Designing a nanobody against a YopT-type cysteine protease domain

Target, a YopT-type cysteine protease domain-containing protein from the Pseudomonas syringae group (possibly one domain of it): TQPLKPPGIARMAQTVASDVAQAGRKHLLSLRFGNLQGHGIACSCEGDQFKLFDPHLGELHSSRSAAPQMLKALIDYYESLNYDVACVNEFRVS

Starting nanobody: DVQLVESGGGLVQAGGSLRLSCAASGFTVYDYNMYWGRQAPGKGREWVSGISRGVDIEAYASSVKGRFTISRDNAKNTLYLQMNNLKPEDTALYYCVKARSPDSPALFPISPDDYWGQGTQVTVSS

Predicted starting complex, target first:
Amino acid sequence: TQPLKPPGIARMAQTVASDVAQAGRKHLLSLRFGNLQGHGIACSCEGDQFKLFDPHLGELHSSRSAAPQMLKALIDYYESLNYDVACVNEFRVS
Amino acid sequence: DVQLVESGGGLVQAGGSLRLSCAASGFTVYDYNMYWGRQAPGKGREWVSGISRGVDIEAYASSVKGRFTISRDNAKNTLYLQMNNLKPEDTALYYCVKARSPDSPALFPISPDDYWGQGTQVTVSS
Repeated sequence: TQPLKPPGIARMAQTVASDVAQAGRKHLLSLRFGNLQGHGIACSCEGDQFKLFDPHLGELHSSRSAAPQMLKALIDYYESLNYDVACVNEFRVS
Repeated sequence: DVQLVESGGGLVQAGGSLRLSCAASGFTVYDYNMYWGRQAPGKGREWVSGISRGVDIEAYASSVKGRFTISRDNAKNTLYLQMNNLKPEDTALYYCVKARSPDSPALFPISPDDYWGQGTQVTVSS
């Protein structure tokens, strides 16, 4: 099976960040890999503080404006482990 | 050419605090992903915290979140680790680590191929 590759990791990270790095919002994210497995991540934005918790890696902090770079770094990490990230699904919790 | 000199380690009681410093030379700290790693006696090296190049994205291992804070002072070309509420399991040799290149894609992996300091010993007594 051949997952559809998005236009680029930077664009995927930017698209997700525009949705989730908004003050007062909390989301669950699912990184979907090419082998159809998923990886769950929690994130929240309180004022200008964007936080992400990956149960495998730990906790990441940045400003809202750096959220796209944070998400790109996270996706790059999984790609470096040979987990081909096909998409990121978003589930708003609050 | 690349030098990383850690300091600030020592003996401290559980619940105490220490601030580690890493004086860097041969490169600009702001331009590279920088990390703290540690190695407890009889165990492998463990990634502790990282800070991204150019943009201050901070990352923390689950074992230290809420207790440790990474930061850098670009004017002094120095990386810091503020360690609060220390526990005996934090006892380790702590290393300052510089990513091999500014193009390193991952914020989190520390690798034998990165540049490692000599380490500063932190010992937390119960």

The site joins a target strand, including L57, E59, L60 and H61, to a helix, including Q69, M70 and Y77. The binder meets it with its CDR2 and CDR3 loops and nearby framework. Every structure and binding outcome here comes from a model, not from an experiment. Residues are numbered sequentially along each chain, not by an antibody scheme. Each step mutates the binder and is compared with the best design so far, from which it starts.

Step 1. Problem: In CDR3, P109 rests against target Y77. What does P to R at position 109 do? Solution: It comes out ahead in the prediction and is kept. The arginine hydrogen-bonds to target S80, probably helped by a reach and donor groups that proline lacks.

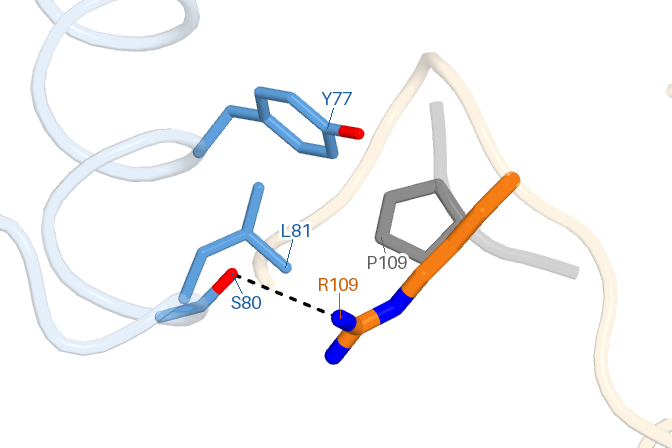
P to R at position 109 near target Y77, S80 and L81, with the old side chain gray, the new one orange and target residues blue. In every panel, a dashed line is a polar contact in that particular model; some don't hold up in repeat predictions, and the text doesn't count them.

Step 2. Problem: In CDR3, P105 has no lasting contact, while F108 lies against target L57, L60, L74 and Y77. What follows from P to M at position 105 and F to W at position 108? Solution: The prediction is essentially level, and neither is kept. M105 finds no partner, and W108 meets the same residues, suggesting that this hydrophobic patch accepts a larger ring without rewarding it.

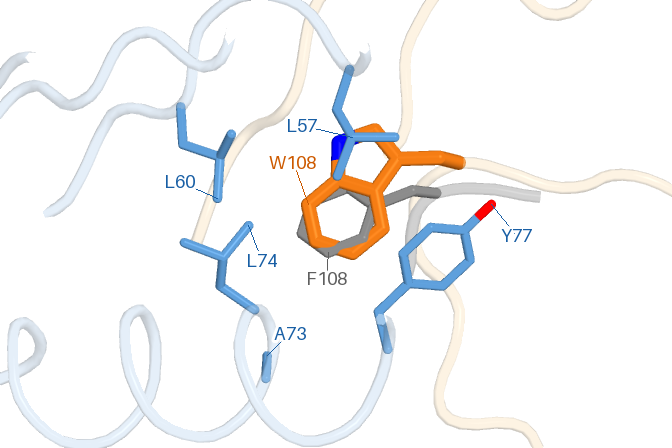
F to W at position 108, with target L57, L60, L74 and Y77.

Step 3. Problem: In CDR2, D56 grazes target H61 and S62, and I57 contacts target Q69 and M70. How do D to E at position 56 and I to P at position 57 fare? Solution: They bring a large predicted loss and are dropped. The model cannot place the binder reliably. Proline may distort the backbone next to the strand pairing, though the longer acid could contribute.

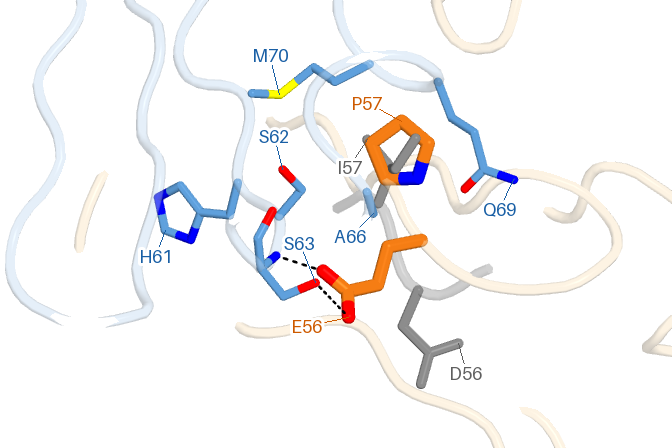
D to E at position 56 and I to P at position 57, with target H61, S62, Q69 and M70.

Step 4. Problem: In CDR2, S52 has no steady partner, and E58 pairs its backbone with target H61. What about S to M at position 52 and E to T at position 58? Solution: The variant outperforms in silico, and both mutations stay. M52 brushes target Q69 and A73, while T58 preserves the backbone hydrogen bond. Methionine's reach or threonine's preference for strands could be responsible.

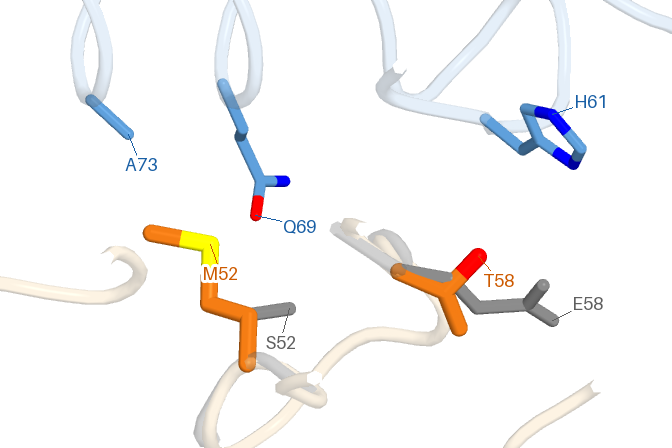
S to M at position 52 and E to T at position 58, with target H61, Q69 and A73.

Step 5. Problem: M52 skims target Q69 and A73, and CDR2's A59 sits against target L60. What comes of M to T at position 52 and A to L at position 59? Solution: The pair falls far behind in the prediction and is discarded. T52 has no steady contact, L59 still meets target L60, and binder I57 loses target A66. Leucine may crowd the strand, or methionine may be missed.

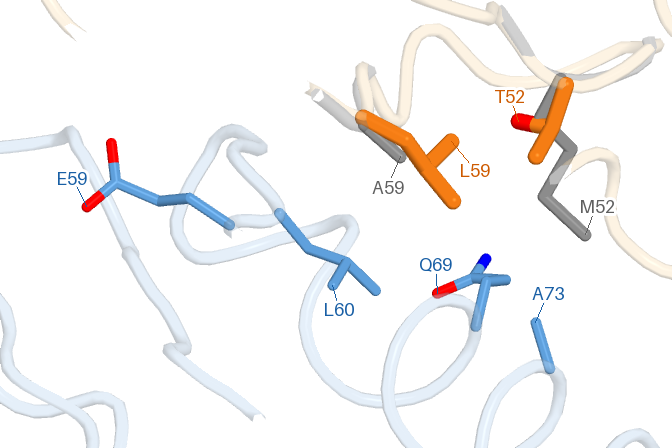
M to T at position 52 and A to L at position 59, with target L60, Q69 and A73.

Step 6. Problem: CDR2's V55 lightly touches target A66 and Q69, and I57 nestles against target A66, Q69 and M70. How does the binder take V to K at position 55 and I to Y at position 57? Solution: It underperforms badly in silico, so neither stays. No dependable pose emerges. Tyrosine may be too large for this space, although the added charge is also a suspect.

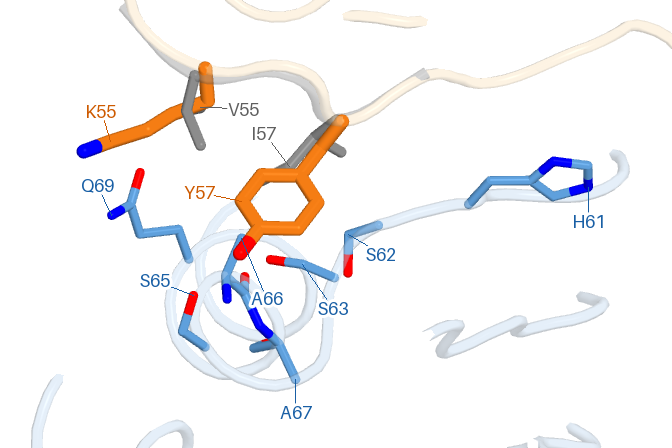
V to K at position 55 and I to Y at position 57, laid onto the earlier pose near target S62, A66 and Q69.

Step 7. Problem: D56 grazes target H61 and S62, and F108 covers target L57, L60 and Y77. What results from D to Y at position 56 and F to Y at position 108? Solution: The predicted loss is large, and both are dropped. Y56 only skims target H61, S62 and S63, while Y108 keeps the ring's contacts and adds target L74. Contacts alone do not explain this, though a hydroxyl among leucines may be costly.

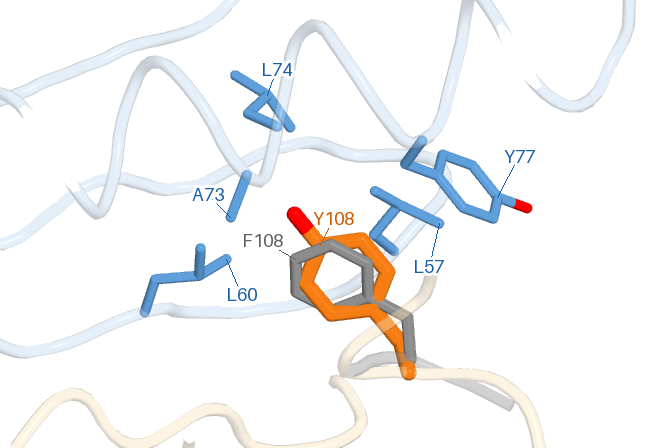
F to Y at position 108, with target L57, L60, L74 and Y77.

Step 8. Problem: I57 contacts target A66, Q69 and M70, and CDR3's A106 brushes target Y77. What happens with I to V at position 57 and A to S at position 106? Solution: A predicted gain carries both forward. V57 retains target Q69 and M70, and S106 still brushes Y77. Binder M52 now settles against target Q69, and F108 against target A73 and L74. The smaller valine may allow a closer fit, but its effect is not isolated.

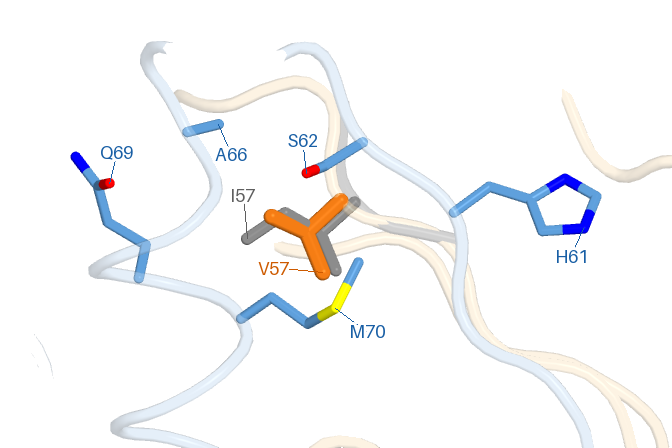
I to V at position 57, with target A66, Q69 and M70.

Step 9. Problem: S106 makes only glancing contact with target Y77. What does S to I at position 106 do? Solution: The prediction hardly moves, and serine stays. Isoleucine lies against target Y77 and S80, so extra contact here apparently adds little.

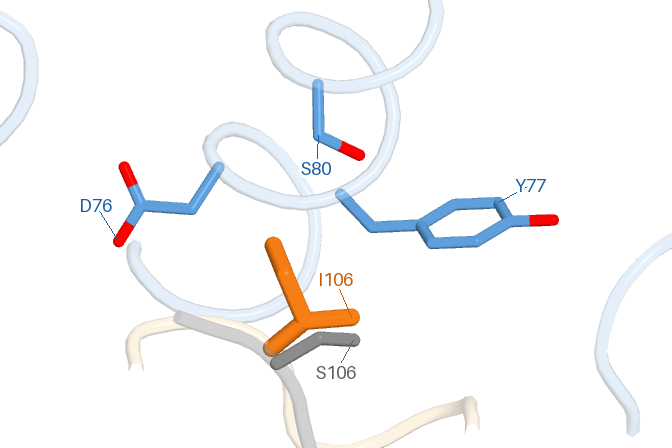
S to I at position 106, with target D76, Y77 and S80.

Step 10. Problem: CDR3's R100 and S101 have no steady target partners. What about R to K at position 100 and S to G at position 101? Solution: The variant ties in silico and is set aside. Both new residues also lack steady contacts, which probably explains the tie.

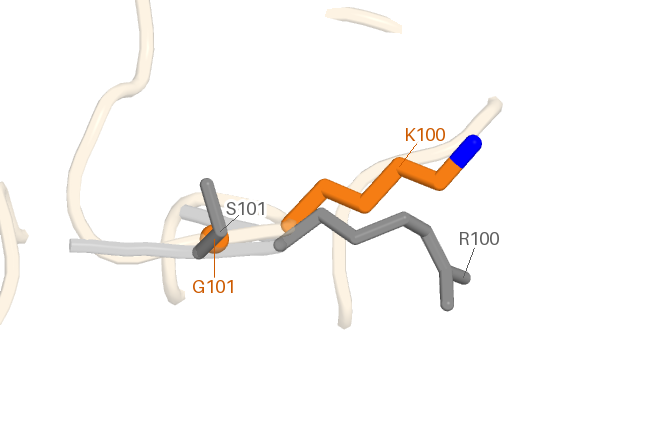
R to K at position 100 and S to G at position 101, with no target residue near enough to draw.

Step 11. Problem: T58 pairs with the backbone of target H61, and F108 contacts target L57, L60, A73, L74 and Y77. How do T to Y at position 58 and F to Y at position 108 fare? Solution: They come out far behind in the prediction and are dropped. Y58 keeps the pairing and leans on target H61, but Y108 loses target A73 and L74. Binder A59 leaves target L60, and R109 loses its bond to target S80. Either tyrosine may unseat the binder.

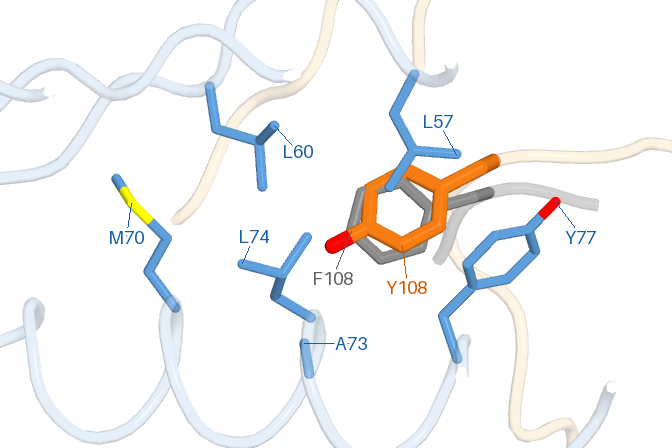
F to Y at position 108, with target L57, L60, A73, L74 and Y77.

Step 12. Problem: V57 contacts target Q69 and M70, and A59 meets target L60. What follows from V to T at position 57 and A to V at position 59? Solution: A predicted loss rules the pair out. T57 keeps only target M70, and V59 stays against L60. Binder V55 gains target A66, but framework K65 loses target F53, and R109 its bond to target S80. Added polarity or added bulk could be the cause.

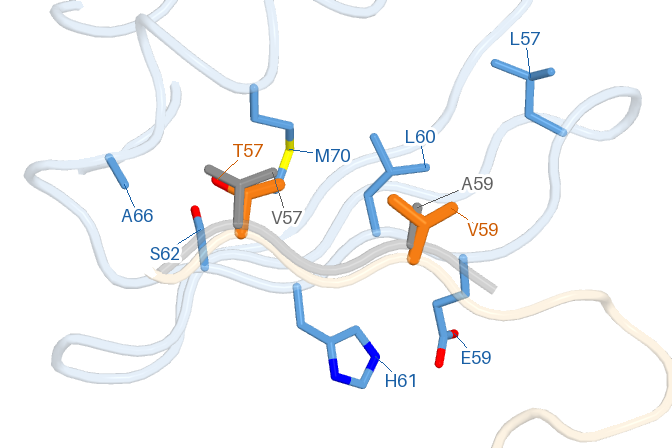
V to T at position 57 and A to V at position 59, with target L60, A66 and M70.

Step 13. Problem: Starting again from V57 against target Q69 and M70, what does V to T at position 57 do alone? Solution: It underperforms in silico, and valine stays. T57 meets target S62 and M70, and binder V55 again gains target A66. Threonine resembles valine in shape, so the spot probably prefers a methyl to a hydroxyl. This mutation could also account for step 12.

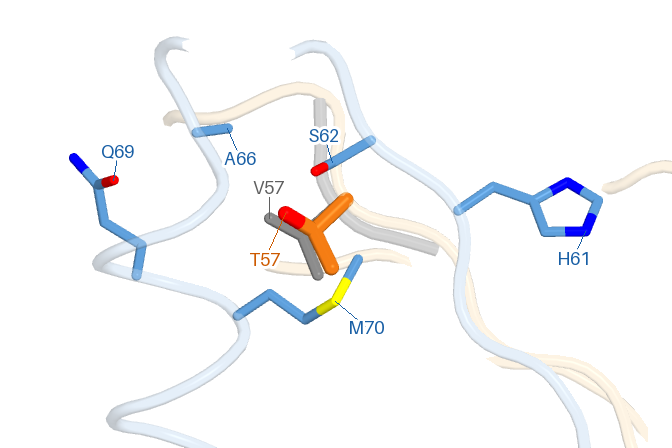
V to T at position 57, with target S62, Q69 and M70.

Step 14. Problem: A59 meets target L60, and F108 covers the target's hydrophobic patch. What comes of A to H at position 59 and F to K at position 108? Solution: The variant trails by a wide margin in the prediction and is discarded. Its placement is too uncertain to read contacts. Both mutations put polar groups beside target leucines, a likely penalty.

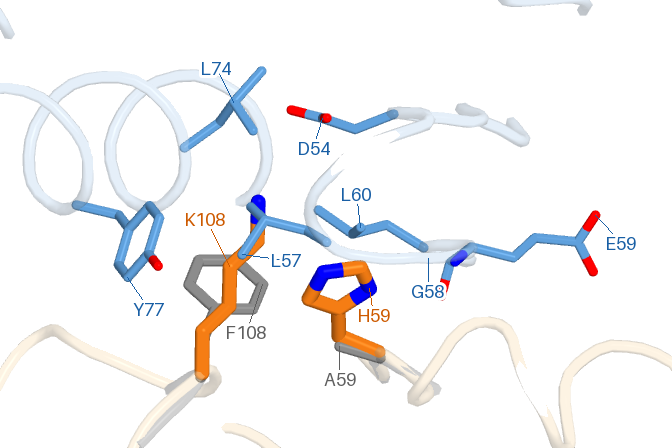
A to H at position 59 and F to K at position 108, laid onto the earlier pose near target L57, L60 and Y77.

Step 15. Problem: D56 now hydrogen-bonds to the side chain and backbone of target S63, and F108 covers the patch. What about D to E at position 56 and F to A at position 108? Solution: The result is a predicted loss, and neither stays. E56 loses those bonds and merely grazes target H61 and S62, while A108 keeps only target L57 and Y77. Binder L107 gains target A73, and R109 gains target Y77 and the S80 backbone, apparently without compensating.

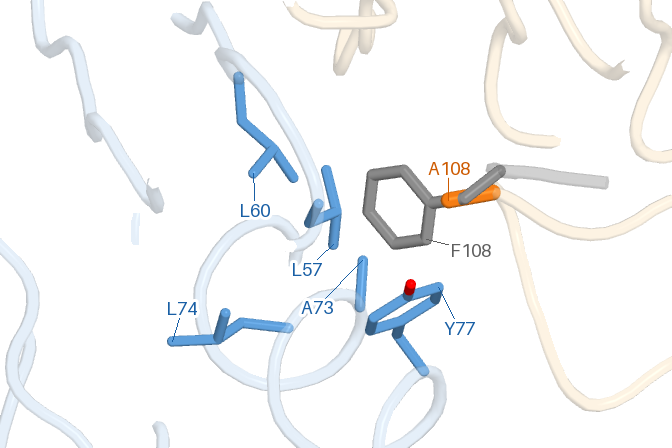
F to A at position 108, with target L57, L60, A73, L74 and Y77.

Step 16. Problem: D56, T58 and R109 hydrogen-bond to target S63, H61 and S80 respectively, and F108 covers the patch. What results from D to T at position 56, T to I at position 58, F to Y at position 108 and R to L at position 109? Solution: The set underperforms severely in silico and is dropped. The model finds no trustworthy pose. Several anchors change together, so blame cannot be assigned.

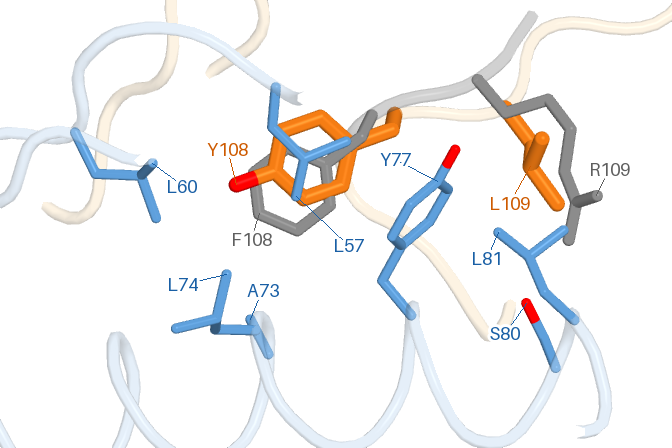
F to Y at position 108 and R to L at position 109, with target L60, Y77 and S80.

Step 17. Problem: R100 has no lasting target contact. What does R to K at position 100 do alone? Solution: There is no clear predicted change, and arginine stays. Lysine keeps the charge and likewise finds no partner, suggesting that the two are interchangeable here.

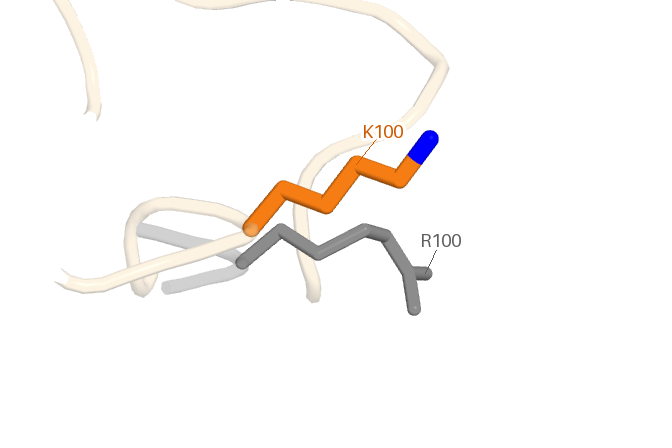
R to K at position 100, with no target residue near enough to draw.

Step 18. Problem: T58 pairs with target H61, and F108 covers the patch. How do T to S at position 58 and F to L at position 108 fare? Solution: They draw level in the prediction and are not kept. S58 preserves the pairing, and L108 holds target L57, L60 and Y77 but not A73 or L74. Binder K65 loses target F53. A sizeable nonpolar side chain seems sufficient at 108, even without a ring.

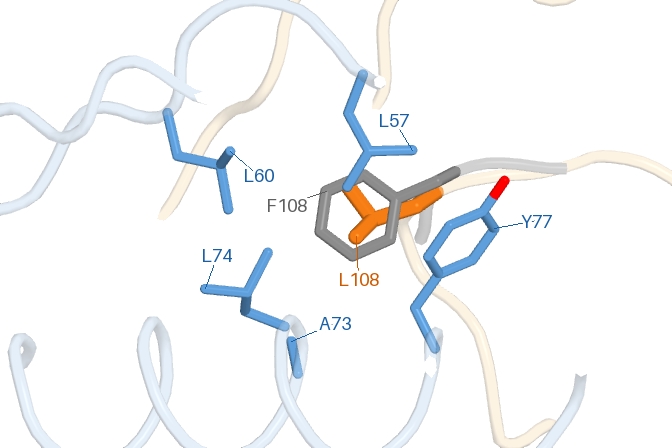
F to L at position 108, with target L57, L60, A73, L74 and Y77.

Step 19. Problem: V55 contacts target Q69, while CDR1's V29 and CDR3's S104 and P105 have no steady partners. What follows from V to I at position 29, V to T at position 55, S to G at position 104 and P to A at position 105? Solution: The variant comes out ahead in the prediction, and all are kept. I29 has no steady contact, T55 retains target Q69, G104 brushes target A73 and D76, and A105 meets target Y77. Binder D56 and V57 gain target S62, while K65 loses target F53 and F108 loses target L74. A more flexible CDR3 may settle onto the helix, but no single mutation can be credited.

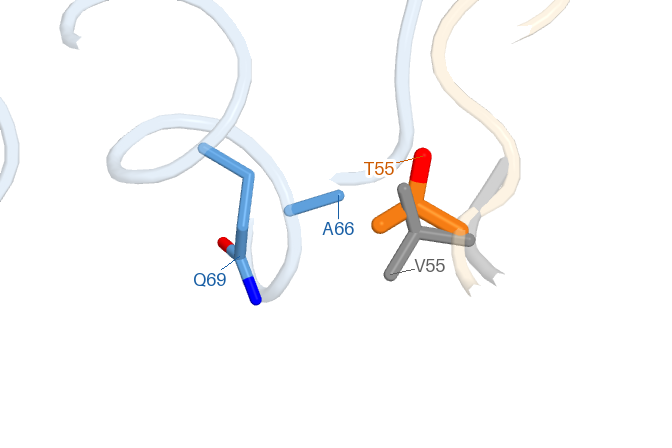
V to T at position 55, with target A66 and Q69.

Step 19 gives the best design overall, far ahead of the start in the prediction and with a confidently modelled interface. It carries the mutations from steps 1, 4, 8 and 19.

Final nanobody: DVQLVESGGGLVQAGGSLRLSCAASGFTIYDYNMYWGRQAPGKGREWVSGIMRGTDVTAYASSVKGRFTISRDNAKNTLYLQMNNLKPEDTALYYCVKARSPDGASLFRISPDDYWGQGTQVTVSS

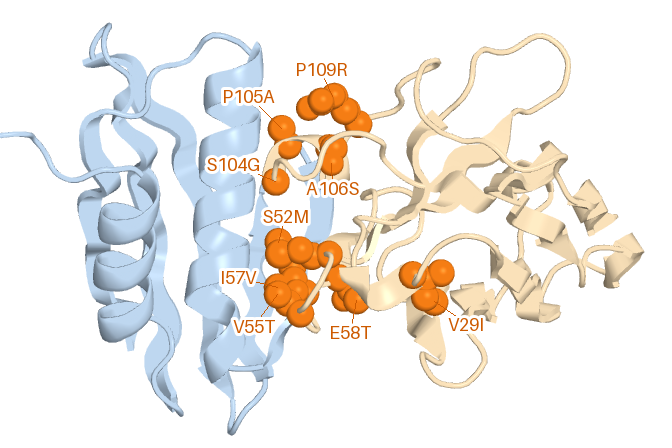
The final complex, with the target pale blue, the binder pale orange and side chains that differ from the start as orange spheres.

The predictions favor a binder that pairs with the target strand, through the backbones of T58 and Y60 to target H61 and E59, with K65 alongside target E59. Around this pairing they favor compact side chains: threonine or serine at 58, alanine at 59 against target L60, nonpolar valine at 57 against target M70, and aspartate at 56 bonding to target S63. Binder M52 and T55 meet target Q69.

In CDR3, they favor a sizeable hydrophobic residue at 108, over target L57, L60 and Y77. Phenylalanine serves, and tryptophan and leucine appear tolerated. Small G104 and A105 accompany a close approach to the helix. Arginine is favored over proline at 109, although its bond to target S80 is not evident in the final model. Binder D103 sits near target D76, an untested possible repulsion.

The predictions argue against threonine at 57. They also disfavor proline or tyrosine there, larger residues at 59, replacing D56, and tyrosine, lysine or alanine at 108, though these were tried only alongside other mutations.